# Fitting a nanobody to a DUF4936 protein

The surface this nanobody covers is one face of a helix, lined with alanines and charged side chains, together with the end of another helix and the loop that follows it. It belongs to a DUF4936 domain-containing protein from Burkholderiales.

The target sequence is: MSDDFAALTATLPRSLFVYYRVPLAHQAAAREAINEIQQRLHEEHPGLTTRLMQRADTLEGSPEATWMEVYEHPNGVNAACEARLRDLADALPQGLIGARHVETFCPMASGL

The starting nanobody is: EVQLVESGGGLVQAGGSLRLSCVASGISLSGRNLAWYRQPPGNERDWVATIMGTLLLYADSVKGRFTVSRDNAKNTLYLQMNSLEPEDTATYYCWDNALKIWGQGTLVTVSS

Backbone model:
Amino acid sequence: MSDDFAALTATLPRSLFVYYRVPLAHQAAAREAINEIQQRLHEEHPGLTTRLMQRADTLEGSPEATWMEVYEHPNGVNAACEARLRDLADALPQGLIGARHVETFCPMASGL
Amino acid sequence: EVQLVESGGGLVQAGGSLRLSCVASGISLSGRNLAWYRQPPGNERDWVATIMGTLLLYADSVKGRFTVSRDNAKNTLYLQMNSLEPEDTATYYCWDNALKIWGQGTLVTVSS
Repeated sequence: MSDDFAALTATLPRSLFVYYRVPLAHQAAAREAINEIQQRLHEEHPGLTTRLMQRADTLEGSPEATWMEVYEHPNGVNAACEARLRDLADALPQGLIGARHVETFCPMASGL
Repeated sequence: EVQLVESGGGLVQAGGSLRLSCVASGISLSGRNLAWYRQPPGNERDWVATIMGTLLLYADSVKGRFTVSRDNAKNTLYLQMNSLEPEDTATYYCWDNALKIWGQGTLVTVSS
């Protein structure tokens, strides 16, 4: 049973973590834009959980904040949801936020 | 062929108002994500305002003074600029996000 790690990993519910810098001058507009994206995803993907967080240990006097978007679903974030998020994010104005970095995580396998 | 053509720029005194237009040909602006950017003399191009569906977004420096709007019947994107300041002096550009195209720009000069 342990020899099927690839199939097991492929079925584990994955979550998306998306982070980027936001110029302080754009934070209100960026918040409105990300809230709209997340609201549309909620409507299109029942059961999706979303969060918007900011880096707690930002250096004093920094001209930018660092934000993290978190996307989770009990059955995992599927490819359609991820593609939709990419399409919506591609519509954001150039320079509203910094480059988006996307990382995917799944739960650690149990039995250790 | 798709083109965006800005107009309405000129010389205006501080505190004045100006309305910029961006007329599109070869494509309907209805439902599209569109933006205004500006390039001050000797500086880089900065985001000003975006229309994205029903969402209107503004850079902090112009919020409350500028209004972006779209007239689908005239296939035109507008930027109404009120309470103009000398720091608003720039060449203003229209941007279509999906096609990644700019207009030619229209110069706004705000004198003190």

Every complex here is a computed model, and every binding outcome is predicted rather than measured. Residues are numbered sequentially along each chain, not by an antibody scheme. All mutations are made in the binder, on the running best, which is initially the starting design.

## CDR2 and CDR3 against the helix and loop

Assuming the Y58->L, K100->H mutant were built, would it beat the running best at binding the target? Probably not; it is predicted to fall short. Y58 in CDR2 only grazes target A29, and K100 in CDR3 only grazes target D90. The mutant cannot be placed reliably on the target, and such faint contacts do not explain why.

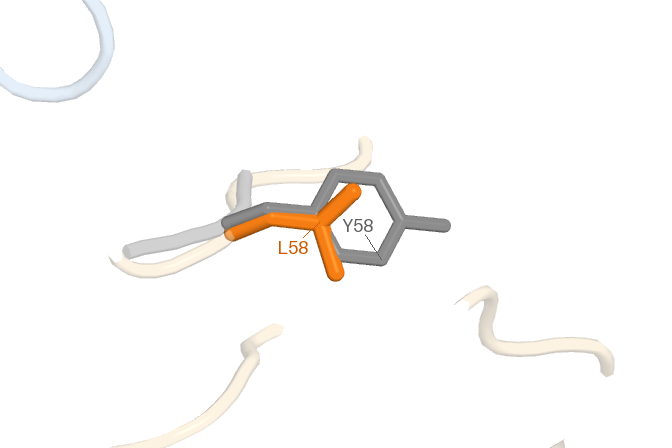
Y58->L has no target residue close enough to draw; in close-ups, old side chains are gray, new ones orange and target residues blue. Throughout, dashed lines are the polar contacts of just the one model drawn; only those that persist from model to model count as bonds in the text.

L55->F with L57->K: keep or toss? Toss; predicted binding worsens. These CDR2 leucines lie along the target helix, L55 against E32 and E36, L57 against A29 and E32. The mutant has no dependable binding mode. A rigid ring or a new charge may disturb this packing, but their effects cannot be separated.

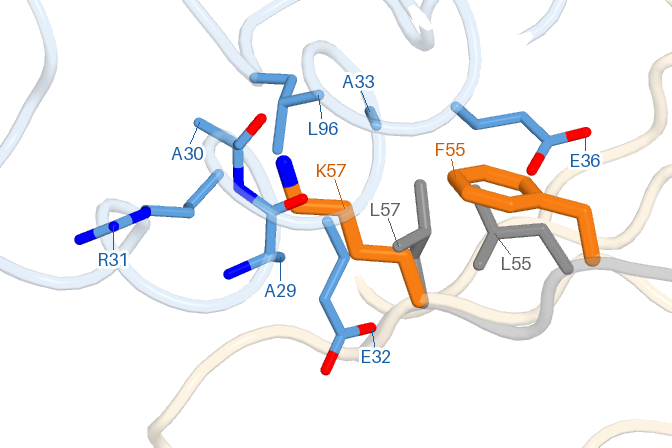
L55->F and L57->K are laid onto the earlier pose, beside target A29, E32 and E36.

Assume Y58->R and K100->R were introduced. Is binding predicted to drop? Yes, it is. Arginine at 100 could in principle pair with target D90, while arginine at 58 brings charge near nonpolar target A29. The modelled complex is too uncertain to confirm either idea.

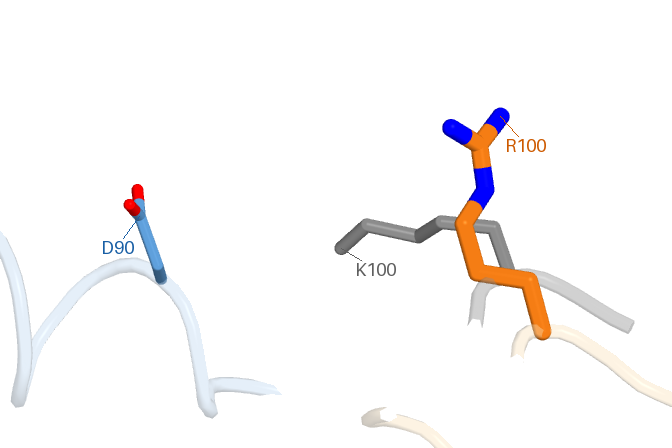
K100->R is shown with target D90.

What do L57->W, W95->Q and K100->R do to recognition of the target? It is predicted to suffer, and no clear placement emerges. Only L57 has substantial contacts beforehand, and tryptophan may be too bulky for its spot against target A29 and E32. W95 in CDR3 has no steady target contact, though it might support the binder's own structure.

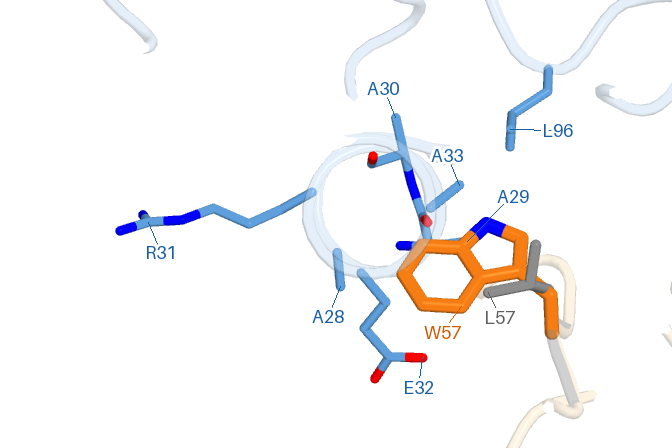
L57->W is laid onto the earlier pose, near target A29, E32 and A33.

Would a mutant carrying L55->M and W95->K outdo the running best? Probably not; weaker binding is expected. Methionine makes the contact with target E32 and E36 more flexible, and lysine puts a charge in place of a large aromatic ring. Either could be costly, but the new contacts are unresolved.

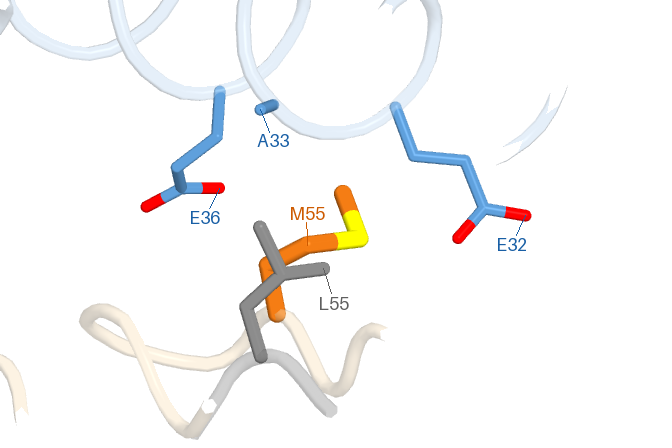
L55->M is shown with target E32, A33 and E36.

N97->A: keep or toss, binding-wise? Toss; modelled binding worsens. N97 in CDR3 hydrogen-bonds to the backbone of target D90 and rests against target A91. Alanine's methyl group cannot make that bond, and the mutant loses its clear placement, suggesting that the starting design relies on this anchor.

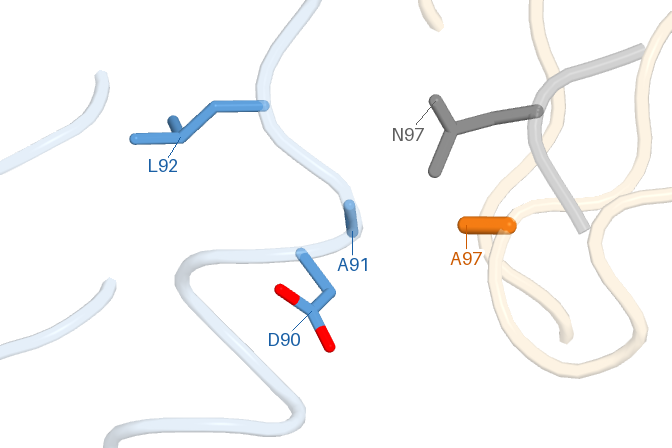
N97->A is shown with target D90, A91 and L92.

Suppose L57->M were introduced alone. Is binding expected to fall? Yes, even with this conservative swap, and the binder's position becomes uncertain. Leucine's branched tip seems to fit against target A29 and E32 in a way that a flexible chain of similar hydrophobicity does not.

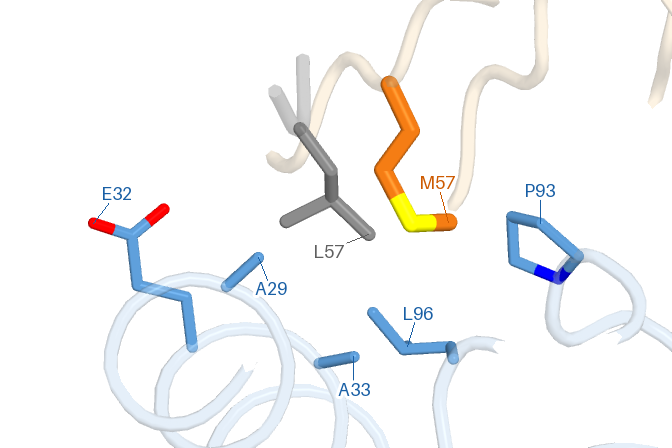
L57->M is shown with target A29, E32, A33 and L96.

Could you help me understand how Y58->W affects recognition? It looks essentially the same in the prediction, so the starting design remains the running best. Tryptophan, like tyrosine, merely brushes target A29, so the larger ring apparently adds little. A salt bridge between binder K63 and target E32 disappears without evident net cost.

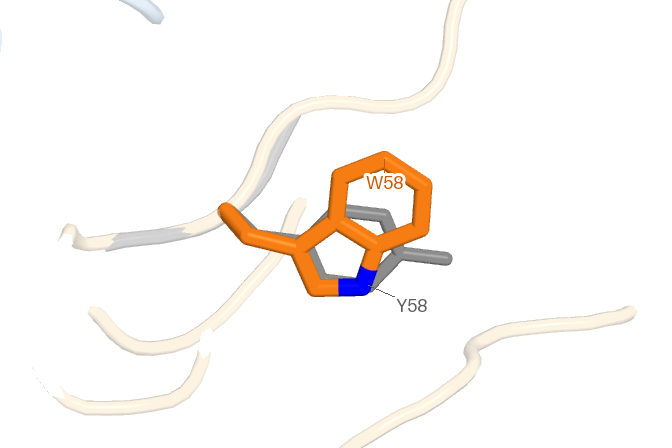
Y58->W is shown with no target residue near enough to draw.

If L55->F, L56->N and L57->Q were built together, would they beat the running best? Probably not; the mutant is predicted to fall far short, with no reliable binding mode. L56 only skims target E32, but its neighbors cover target A29, E32 and E36. Replacing three consecutive leucines with a ring and two polar amides plausibly dismantles that nonpolar surface.

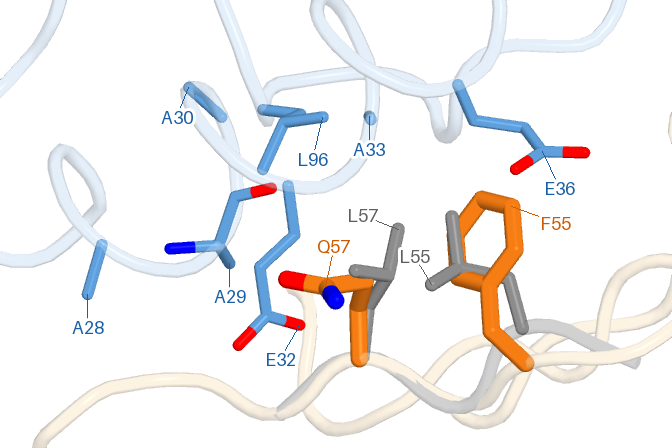
L57->Q and L55->F are laid onto the earlier pose, beside target A29, E32 and E36.

N97->I: keep or toss? Toss; computed binding weakens and the complex is poorly defined. Isoleucine offers nonpolar surface to target A91, but its side chain cannot hydrogen-bond to the backbone of target D90. In this background, hydrophobic bulk apparently does not make up for the bond.

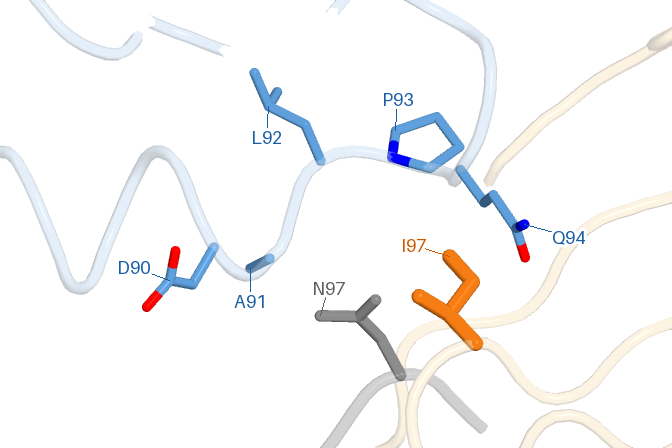
N97->I is shown with target D90 through Q94.

Assume L57->I and N97->E were introduced. Is binding predicted to drop? Yes. Isoleucine moves the branch point of the side chain facing target A29 and E32, while glutamate replaces a hydrogen-bond donor with a negative charge near target D90. Poor fit and repulsion are both plausible, though no trustworthy structure shows either.

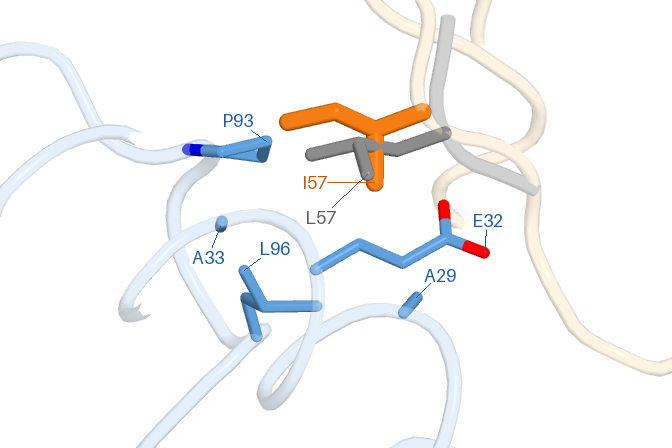
L57->I is shown with target A29, E32, A33 and L96.

## The proline in the target's loop

I wonder how T50->V affects recognition of the target? It is predicted to improve, and this mutant becomes the running best. Both side chains at this CDR2 position lie against target P93. Valine keeps threonine's shape but trades its hydroxyl for a methyl, which probably suits the nonpolar proline ring better. Elsewhere, binder M52 gains contact with target L92, and binder K100 forms a salt bridge with target D90.

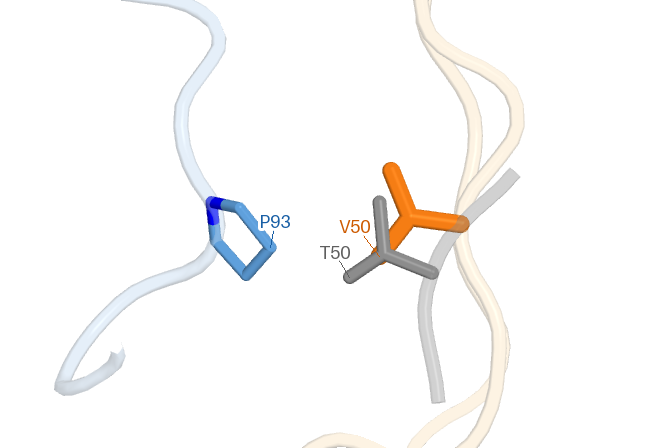
T50->V is shown with target P93.

## The charged stretch of the helix

Assuming the G53->R, N97->M mutant were built, would it beat the running best? Probably not; predicted binding is far worse, and the binder has no settled position. G53 in CDR2 just reaches target R40, so arginine there may bring two positive charges together. Methionine also gives up the hydrogen bond from N97 to target D90.

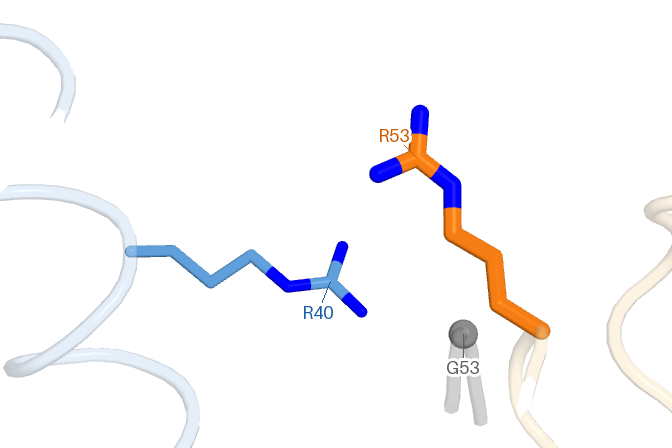
G53->R is laid onto the earlier pose, beside target R40.

G53->R with L55->R: keep or toss? Toss; predicted binding worsens greatly. L55 now lies against target E32, A33 and E36, so arginine looks like a reasonable partner for the glutamates. Yet no convincing complex forms. Perhaps two added positive charges are too costly with nothing to offset target R40.

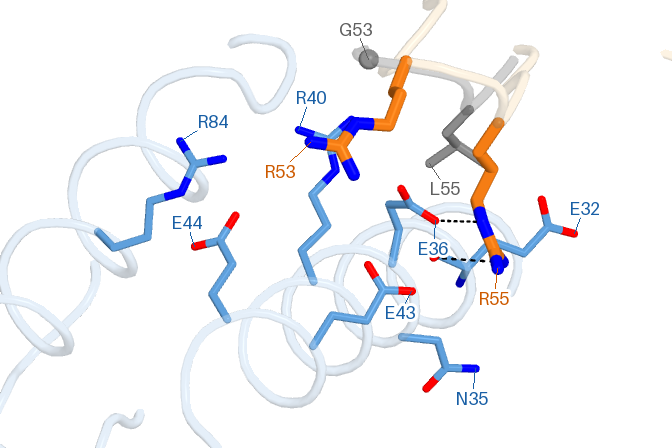
L55->R and G53->R are shown with target E32, E36, R40 and E43.

Assume N33->D, G53->R and N97->M were introduced. Is binding predicted to drop? No, it is predicted to rise, and all three mutations join V50 in the running best. In CDR1, N33 rests against target A91, whereas D33 forms a salt bridge with target R40. Binder R53 bridges to target E36 and E43 while lying against the like-charged R40, and binder M97 touches target A91. Binder W47, M52 and L55 lose contact with target L96, A91 and A33, respectively.

This mutant differs from the much poorer G53->R, N97->M pair only by N33->D, so the aspartate makes the difference in this combination. It probably offsets the charge of target R40, letting R53 settle close by and reach the glutamates.

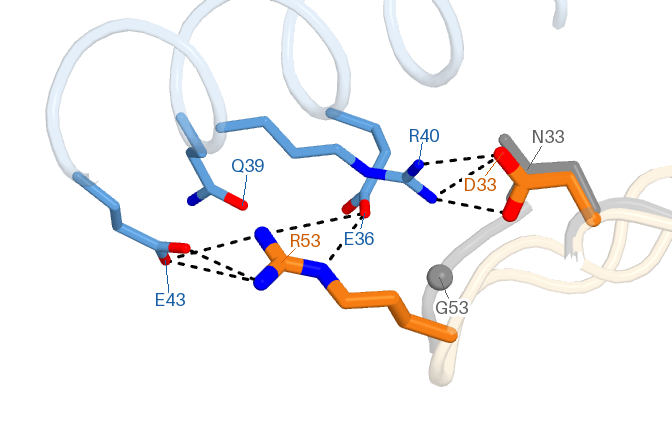
G53->R and N33->D are shown with target E36, R40 and E43, with the old binder laid onto the new pose.

Can you explain the effect of L55->R and Y58->V on recognition? Modelled recognition improves, and both are carried forward. Where L55 simply leans on target E32 and E36, R55 forms salt bridges with both, hydrogen-bonds to target Q39 and touches target N35. V58 grazes target A29, where Y58 has no steady contact in the preceding design. Binder W47 regains target L96, and binder M52 and L57 gain target A33.

The contacts point toward R55, but the two mutations are not tested separately. Since L55->R also appears in a much poorer mutant, its value likely depends on its surroundings, perhaps on D33.

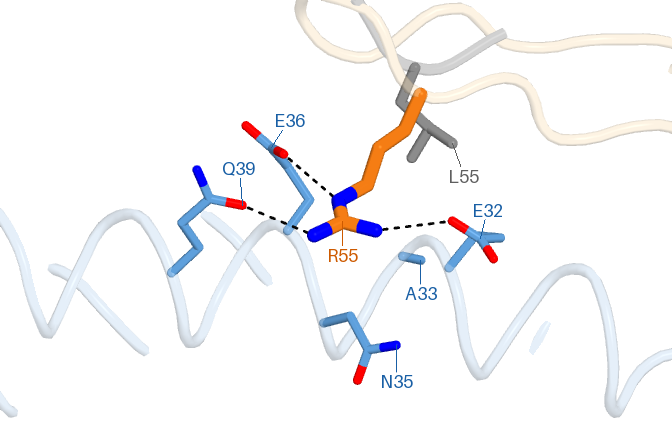
L55->R is shown with target E32, N35, E36 and Q39.

Would a mutant with D33->Y and R55->L bind better than the running best? Probably not; it is expected to fall far short, and its placement is unreliable. Neither tyrosine nor leucine is charged, so the salt bridges from D33 to target R40 and from R55 to target E32 and E36 cannot survive. Binder R53 may again face unrelieved repulsion.

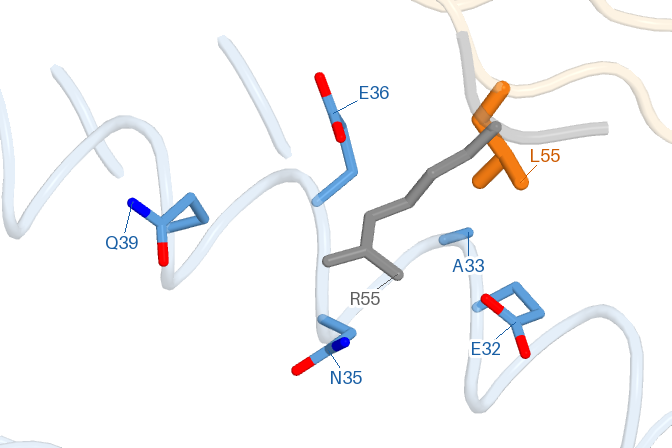
R55->L is shown with target E32, N35, E36 and Q39.

D33->Y with R53->A: keep or toss? Toss; computed binding is far worse, with no well-defined complex. Alanine removes the like-charge encounter with target R40, but also the bridges from R53 to target E36 and E43, while tyrosine forfeits the bridge to R40. Relieving the repulsion apparently cannot repay the lost attractions.

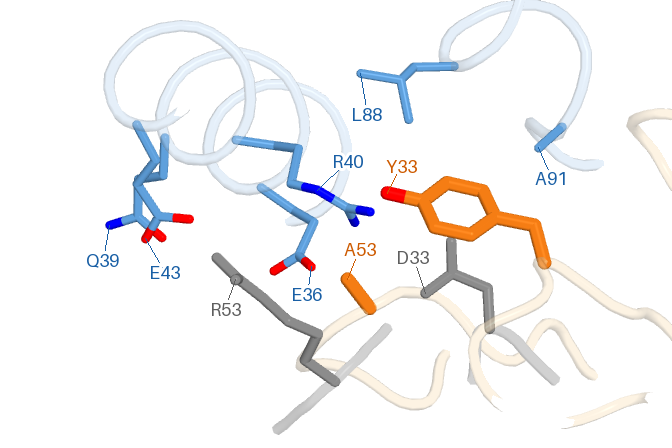
R53->A and D33->Y are shown with target E36, R40, E43 and A91.

## The whole interface

The best design carries N33->D, T50->V, G53->R, L55->R, Y58->V and N97->M. It is predicted to bind far better than the start, and its interface is modelled with confidence.

Its sequence is: EVQLVESGGGLVQAGGSLRLSCVASGISLSGRDLAWYRQPPGNERDWVAVIMRTRLLVADSVKGRFTVSRDNAKNTLYLQMNSLEPEDTATYYCWDMALKIWGQGTLVTVSS

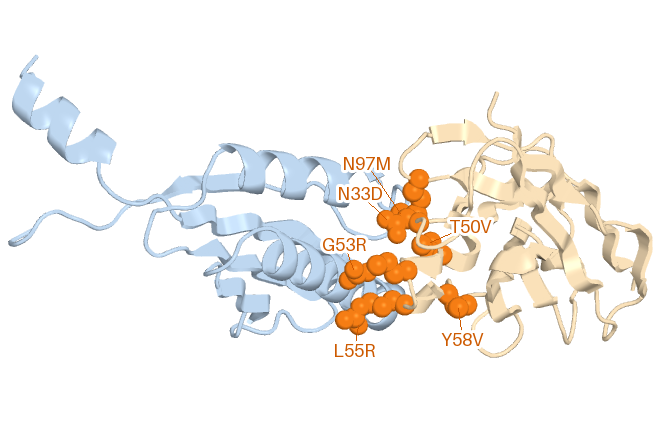
The final complex has the target in pale blue, the binder in pale orange and the side chains that differ from the start as orange spheres.

Along the charged stretch of the helix, the predictions favor complementary charges used together: binder D33 for target R40, binder R53 for target E36 and E43, and binder R55 for target E32, E36 and Q39.

Beside this network, they favor well-fitted nonpolar side chains. Binder V50 and framework W47 cover target P93, with W47 also reaching target L96. Binder M52 spans target A33, E36 and L92, and binder L57 fits against target A29, E32 and A33. Binder position 97 prefers asparagine among the residues tried in the starting design, but accepts methionine against target A91 and L92 when D33 and R53 are present. Binder position 58 makes little direct contact.

The predictions argue against replacing L57, even conservatively, against adding R53 without D33, and against trading the salt-bridging residues for neutral ones.